The binder covers a largely helical surface of a heme-binding protein from Erwinia, where a patch of aromatic and aliphatic side chains is bordered by charged and polar ones. It is a 72-residue minibinder that meets this surface with two helices. All structures and changes in binding described here are computational predictions, not measurements.

Target sequence: MSGYNAVVSSQPEGWSDKTVASQIQPSRSFKLADALLLGQFVREHAAEFGVPVVFSMVDAQGTQRHFFSMDHAMLISHQLAYQKAWTAASLRMTTEKLGQQVQPDMELAGLQYTPGICCIGGGLPFWSGGQLLGAVGVSGGRVYQDIAIARFALAQFSRTRYPLEYSHHYKELACIQAQRG

Starting binder sequence: GAEERAKEEIEELAEDLKEEIEETISEYKNGEKDKEEFEFVIKFAIVMFKKNVKDTLEEFEEEEEEEEEEEE

Predicted structure:
């Protein structure tokens, strides 16, 4: 349930049942300055809780726009942070949800073996007005720490810069995807 | 006025925090989160609540200062 509701309870008109025509306005571009600000929130939150992380942010085309490694972050996290962000943007779902969907007997079970795909939580896509802007990837702590750091950074961005739509649970992502349909 | 808007914003923040806590407790009781994860998420939510309340109070103080200047 989530910080998604707690932070984005003031969703902009993009969350209403607006038509595709109302979403054809010039698309919002996630600028470098926005990526830097989101990264600042991640770094501050991670430092607040003593969790050294690596941060990656990719845009809707999968292009990495910002990246940093905090002091003492683990080597593997440099690769994982990017893979989490890229996977989340590519599939338009959190890597936590993907991890649930690659379990045995699930339809996507084979996807976890695809090079470049990361099924470990900490990758979160985000939208504005129903348009995918990109995704963030955080790696370095326990999985729940990575997820919380990313989620609360998106929440802080939404409060201070402009509203974003995001979720760390697969049920909320399905709702967002249906609205785009 | 400014006082009413600030109060309403703080009440909304408190309700959001309550919902986060209730969901996190439910996840802990259902075994979806262990104790360490539960404590981390709760602490994080409280820190964000404090920050948001502080920001709201600063906006309130700025708005009251502007109103007092206009009255004189």
């Amino acid at each position: 349930m989530s910080g998604y509701n707690a932070v984005v309870s003031s969703q902009p008109e993009g969350w209403s049942d607006k038509t595709v025509a109302s979403q054809i306005q010039p698309s919002r571009s996630f600028k470098l300055a926005d990526a830097l600000l989101l990264g600042q929130f991640v770094r501050e939150h991670a430092a607040e809780f003593g969790v050294p992380v690596v941060f990656s942010m990719v845009d809707a085309q999968g292009t990495q726009r910002h990246f940093f490694s905090m002091d003492h972050a683990m080597l593997i996290s440099h690769q994982l942070a990017y893979q989490k962000a890229w996977t989340a943007a590519s599939l338009r779902m959190t890597t936590e949800k993907l991890g649930q969907q690659v379990q045995p007997d699930m339809e996507l079970a084979g996807l976890q073996y695809t090079p470049g795909i990361c099924c470990i939580g900490g990758g979160l896509p985000f939208w504005s007005g129903g348009q995918l802007l990109g995704a963030v990837g955080v790696s370095g702590g326990r999985v729940y720490q990575d997820i919380a750091i990313a989620r609360f950074a998106l929440a802080q961005f939404s409060r201070t810069r402009y509203p974003l739509e995001y979720s760390h649970h697969y049920k909320e992502l399905a709702c967002i995807q249906a609205q785009r349909g | 006025g400014a006082e009413e808007r600030a109060k309403e914003e703080i009440e909304e923040l408190a309700e959001d925090l309550k919902e986060e806590i209730e969901e996190t407790i439910s996840e802990y009781k259902n075994g979806e989160k262990d104790k360490e994860e539960f404590e981390f998420v709760i602490k994080f939510a409280i820190v964000m609540f404090k920050k948001n309340v502080k920001d709201t109070l600063e906006e309130f103080e700025e708005e009251e200062e502007e109103e007092e200047e206009e009255e004189e």

At the outset, binder helix 2 lays F40, F44, V47 and M48 across the patch around target F49, A148 and F152. At the margins, binder E20 and E36 form salt bridges with target R151 and R142, respectively. Each mutant is made from, and compared with, the best design so far, called the reference.

## E23F/A45Q/N52E

E23F/A45Q/N52E is predicted to weaken affinity for the target. In the reference, binder E23 hydrogen-bonds to target H169, A45 grazes target F152, and N52 rests against target R159. The mutant cannot be placed reliably, so the contacts do not reveal which mutation is responsible, and none is kept.

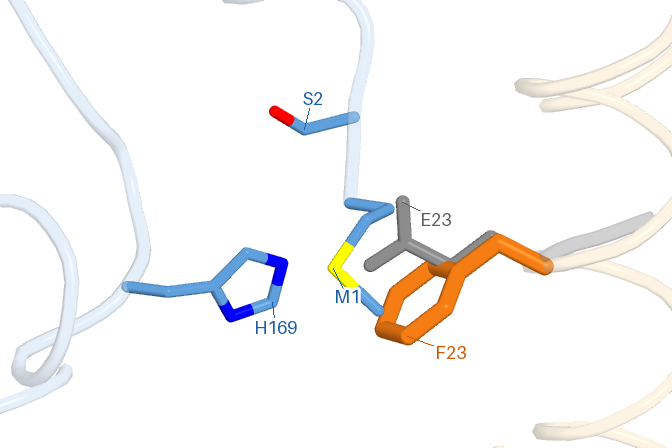
E23F overlaid on the reference pose near target M1, S2 and H169, with the old side chain gray, the new one orange and target residues blue. Here and below, any dashes link polar atoms that lie close in one sampled model; only those that persist from model to model count as bonds in the text.

## F40M

Our model estimates that F40M greatly diminishes binding. The reference ring, on helix 2, lies against target F49, Y144, Q145 and A148, whereas the mutant has no dependable pose. Methionine is also hydrophobic, which suggests that the site needs the breadth and rigidity of a ring.

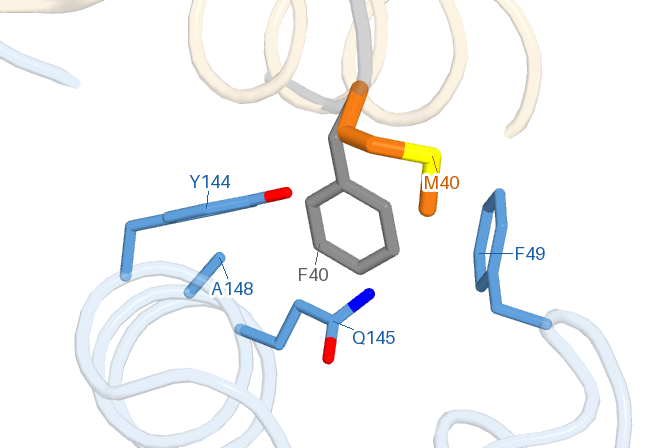
F40M superimposed on the reference pose, with target F49, Y144, Q145 and A148.

## F40T

Where F40T is made, predicted affinity falls sharply, and the binder's placement becomes uncertain. Threonine is short and partly polar, and probably cannot span the space between target F49 and Y144 as phenylalanine does.

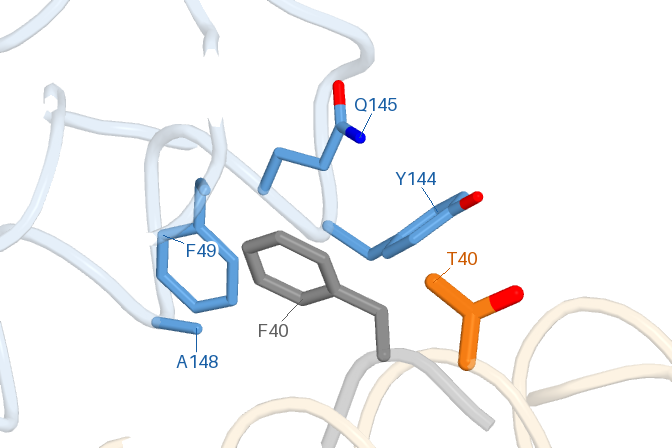
F40T beside target F49, Y144, Q145 and A148.

## E36L

E36L lowers the computed affinity for the target. Binder E36, on helix 2, pairs with target R142, a salt bridge that leucine cannot form. Losing that attraction is a plausible cause, although the mutant yields no trustworthy pose to confirm it. The starting design remains the reference.

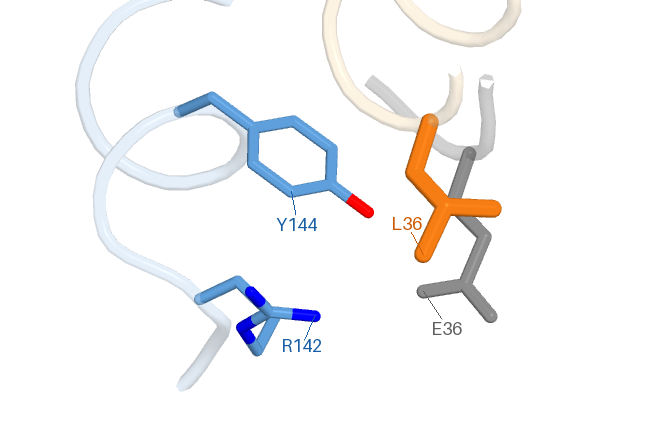
E36L with target R142 and Y144.

## V47S

By the model's estimate, V47S boosts binding. Valine on helix 2 leans on target F49, while serine instead hydrogen-bonds to the neighboring target E48. Binder K51 also gains a salt bridge to E48, and binder E23 settles against target H169. A small hydroxyl seems to suit this boundary between hydrophobic and charged surface, and the mutant becomes the reference.

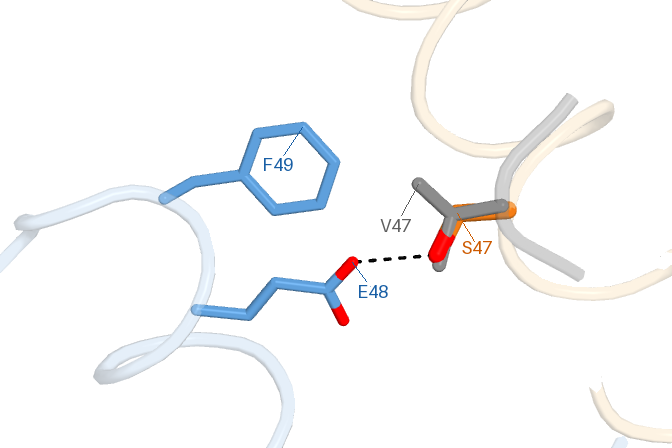
V47S with target E48 and F49.

## F40T/S47N/N52W

With F40T/S47N/N52W, modelled affinity drops steeply. The mutations replace the binder's ring beside target Y144, its serine bonded to target E48 and an asparagine that only brushes target R159. No reliable pose emerges. F40T was very damaging alone and may be enough to explain the loss, so little is learned about the other two.

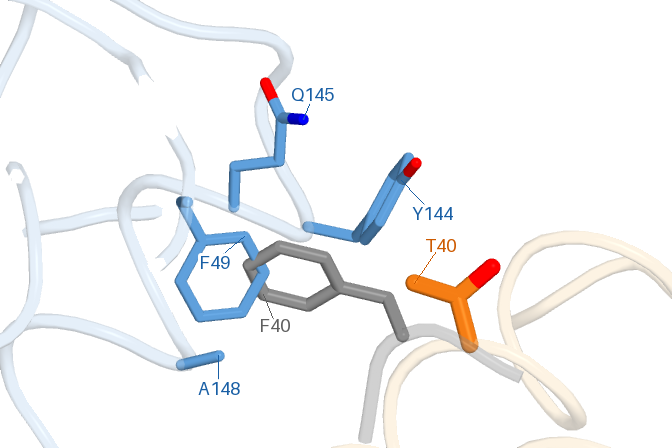
F40T in the triple mutant, with target F49, Y144, Q145 and A148.

## E23S

E23S is expected to leave affinity about as it is. Glutamate on helix 1 touches and hydrogen-bonds to target H169, whereas the shorter serine makes no lasting target contact. This peripheral interaction appears dispensable, but the reference stays unchanged.

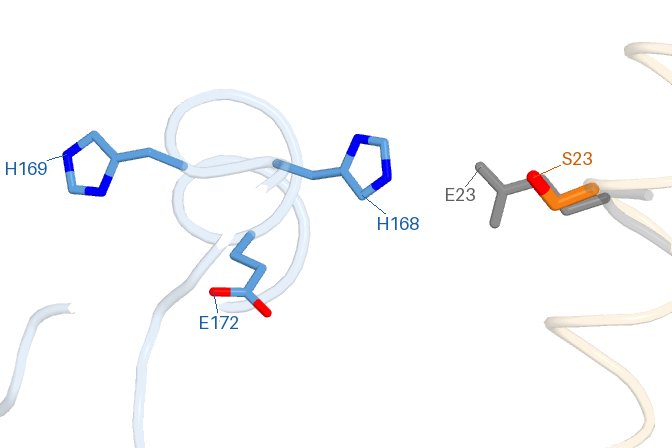
E23S near target H168, H169 and E172.

## L13K

The model indicates that L13K diminishes binding. Both side chains reach from helix 1 to lie against target R159, but lysine brings a positive charge close to that of the arginine. The resulting repulsion probably explains the loss, and leucine is retained.

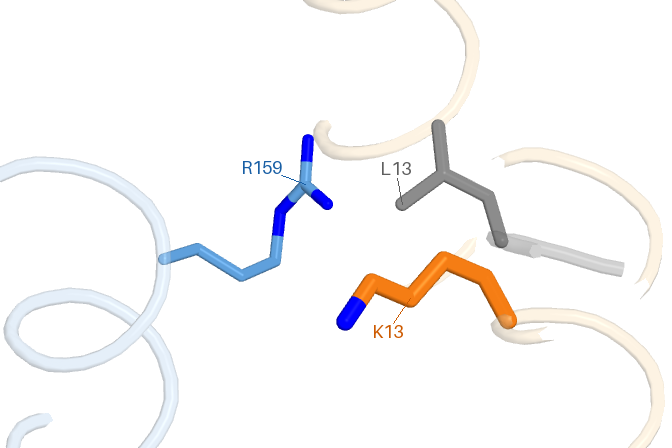
L13K beside target R159.

## L13M/E37A/S47G

Where L13M/E37A/S47G is introduced, predicted affinity falls a long way. In the reference, binder L13 contacts target R159, E37 lies along target Y144, and S47 bonds to target E48. Alanine shortens one contacting side chain, and glycine removes the hydroxyl and may loosen helix 2. With the pose unresolved and the mutations combined, their shares cannot be separated.

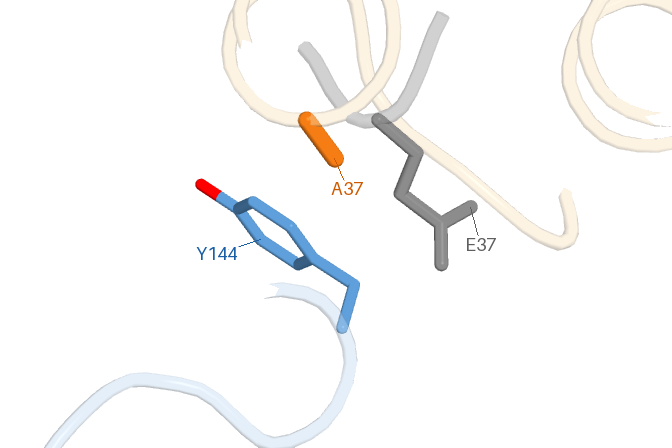
E37A beside target Y144.

## E20Y/E37K/K43M

E20Y/E37K/K43M weakens the computed affinity. On helix 1, Y20 trades the salt bridge with target R151 for packing against R151 and F152. Binder K37 still touches target Y144, but M43 loses the contact that lysine made with target F49. The binder shifts, gaining a hydrogen bond from T56 to target R159, while its E23 and F40 no longer pack against target H169 and A148, respectively. The lost salt bridge is one of several possible causes.

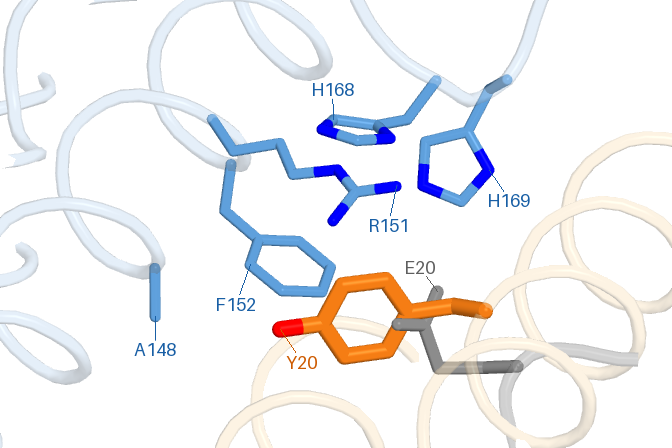
E20Y with target A148, R151, F152, H168 and H169.

## E20Q

Our model estimates that E20Q reduces binding. Glutamine has nearly the shape of glutamate but lacks its charge, so the result suggests that the salt bridge to target R151 matters, in keeping with the mutant containing E20Y. The new pose is uncertain, and the V47S design remains the reference.

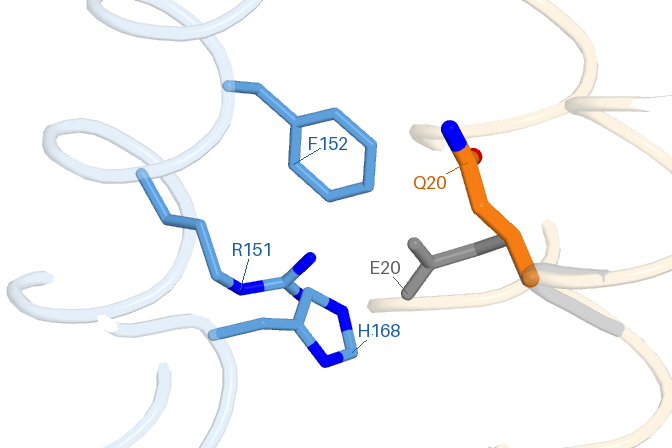
E20Q overlaid on the reference pose, with target R151, F152 and H168.

## F40V

Where F40V is made, expected affinity declines severely, and no convincing complex is found. Valine is nonpolar but probably too short to cover the surface around target F49 and Y144. Methionine, threonine and valine all fare badly here, which points to a need for a large, flat side chain.

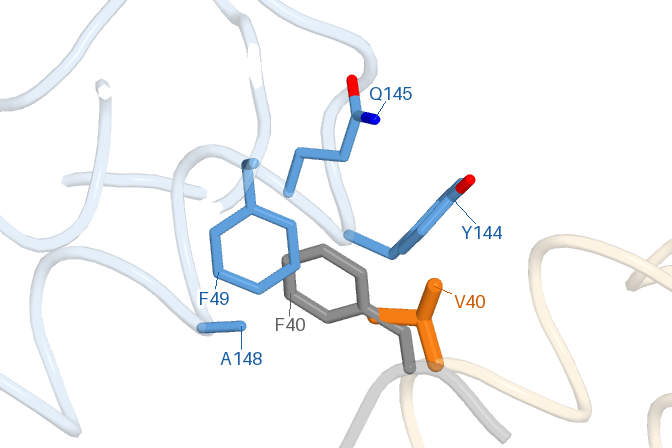
F40V amid target F49, Y144, Q145 and A148.

## E27Q/S47N/K51T

E27Q/S47N/K51T is predicted to weaken affinity. Binder Q27, on helix 1, gives up a hydrogen bond to target H169 and touches target Y170, while binder E23 loses its packing against H169. N47 preserves the hydrogen bond to target E48 and adds contact with target F49, but T51 loses the lysine's salt bridge to E48. That lost charge pair may contribute, although it is not tested alone. None of the mutations is kept.

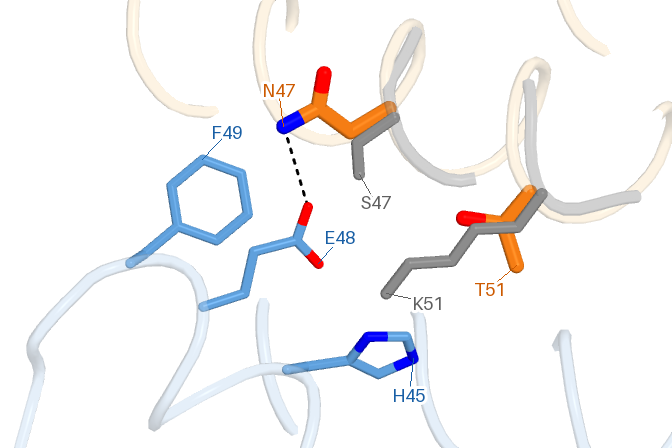
S47N and K51T with target H45, E48 and F49.

## M48F

The model finds that M48F greatly boosts binding. Methionine on helix 2 contacts target H45, F152 and Q156; phenylalanine leaves H45 and extends over F152, A155, Q156 and R159. The broad ring probably covers this face of the target helix more fully. Binder N52 gains a hydrogen bond to target Q156, binder K51 switches its salt bridge from target E48 to target E44, and binder E23 stops packing against target H169. The V47S/M48F design becomes the reference.

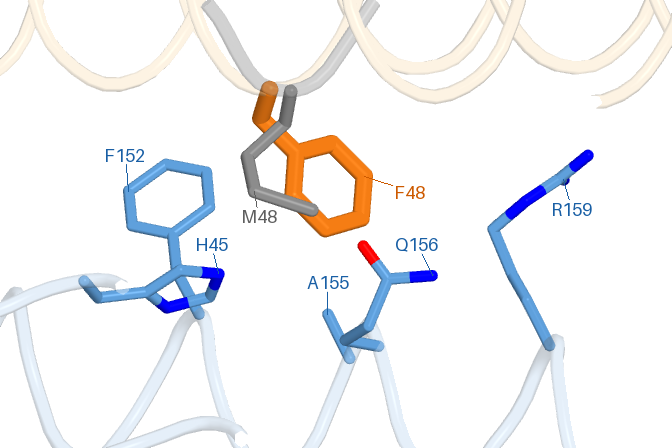
M48F with target H45, F152, A155, Q156 and R159.

## L13I

With L13I, the binder's predicted affinity drops markedly. Isoleucine touches target R159 just as leucine does, so the local contact does not explain the size of the loss. Elsewhere, binder N52 loses hydrogen bonds to target Q156 and R159, and K51 its bridge to target E44, while binder S47 and F48 gain contact with target F49 and H45, respectively. Branching nearer the backbone may subtly alter how the helices sit. Leucine stays.

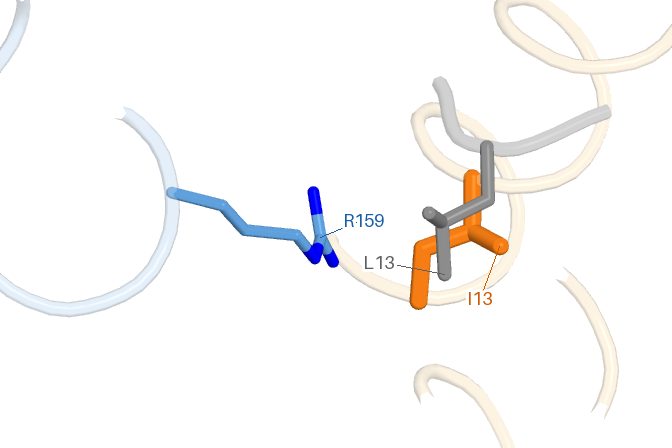
L13I beside target R159.

## A6F/T24N/F44M

A6F/T24N/F44M improves the computed affinity for the target. Positions 6 and 24, on helix 1, make no persistent target contact before or after. On helix 2, M44 retains the contacts with target F49, A148, I149 and F152 but gives up H45. Binder S47 gains contact with target F49, and K51 loses its bridge to target E44. Flexible methionine may fit this patch better, but its effect is not isolated, and all three mutations pass into the new reference.

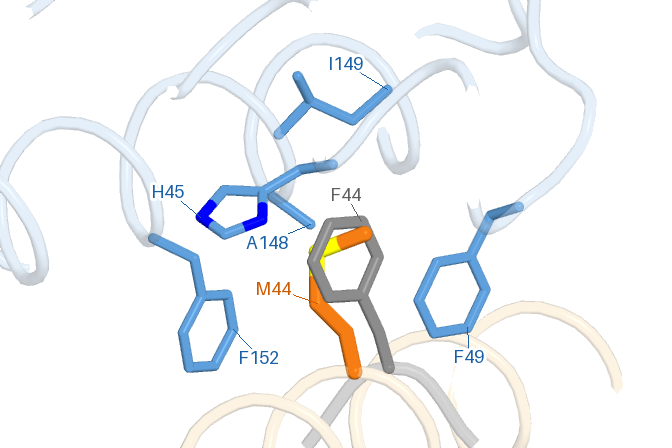
F44M with target H45, F49, A148, I149 and F152.

## E19D/E27K/N52S

Our model estimates that E19D/E27K/N52S makes little difference to binding. Binder positions 19 and 27 lack stable target contacts in either design. S52 exchanges a hydrogen bond to target Q156 for contact with target R159, while binder K51 gains a salt bridge to target E48 and T56 a hydrogen bond to R159. These changes may offset one another, and the reference stands.

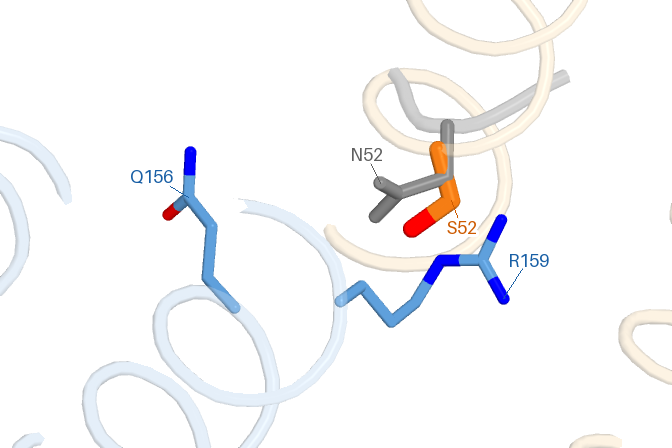
N52S with target Q156 and R159.

## What the target favors

The best design is A6F/T24N/F44M/V47S/M48F. It is predicted to bind far better than the starting design, and its interface is modelled with confidence.

Final binder sequence: GAEERFKEEIEELAEDLKEEIEENISEYKNGEKDKEEFEFVIKMAISFFKKNVKDTLEEFEEEEEEEEEEEE

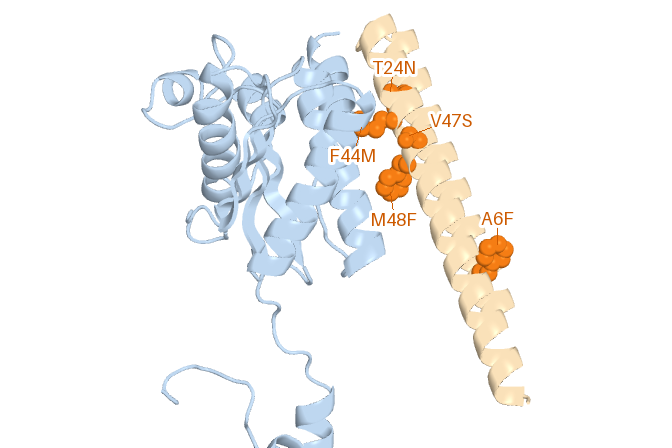
The whole final complex, with the target pale blue, the binder pale orange and side chains that differ from the start as orange spheres.

The predictions favor a hydrophobic ridge along binder helix 2. Position 40 calls for phenylalanine against target F49 and Y144, and position 48 does much better with phenylalanine than methionine along target F152 to R159. Between them, position 44 accommodates either residue. Beside this ridge, position 47 favors serine, which can hydrogen-bond to target E48, over valine.

At the margins, the predictions favor glutamates at binder positions 20 and 36, facing target R151 and R142, and leucine at position 13 against target R159, while the contact from position 23 appears expendable. The changes to avoid are removing the ring at position 40, neutralizing either of those glutamates, and placing a positive charge or even the closely related isoleucine at position 13.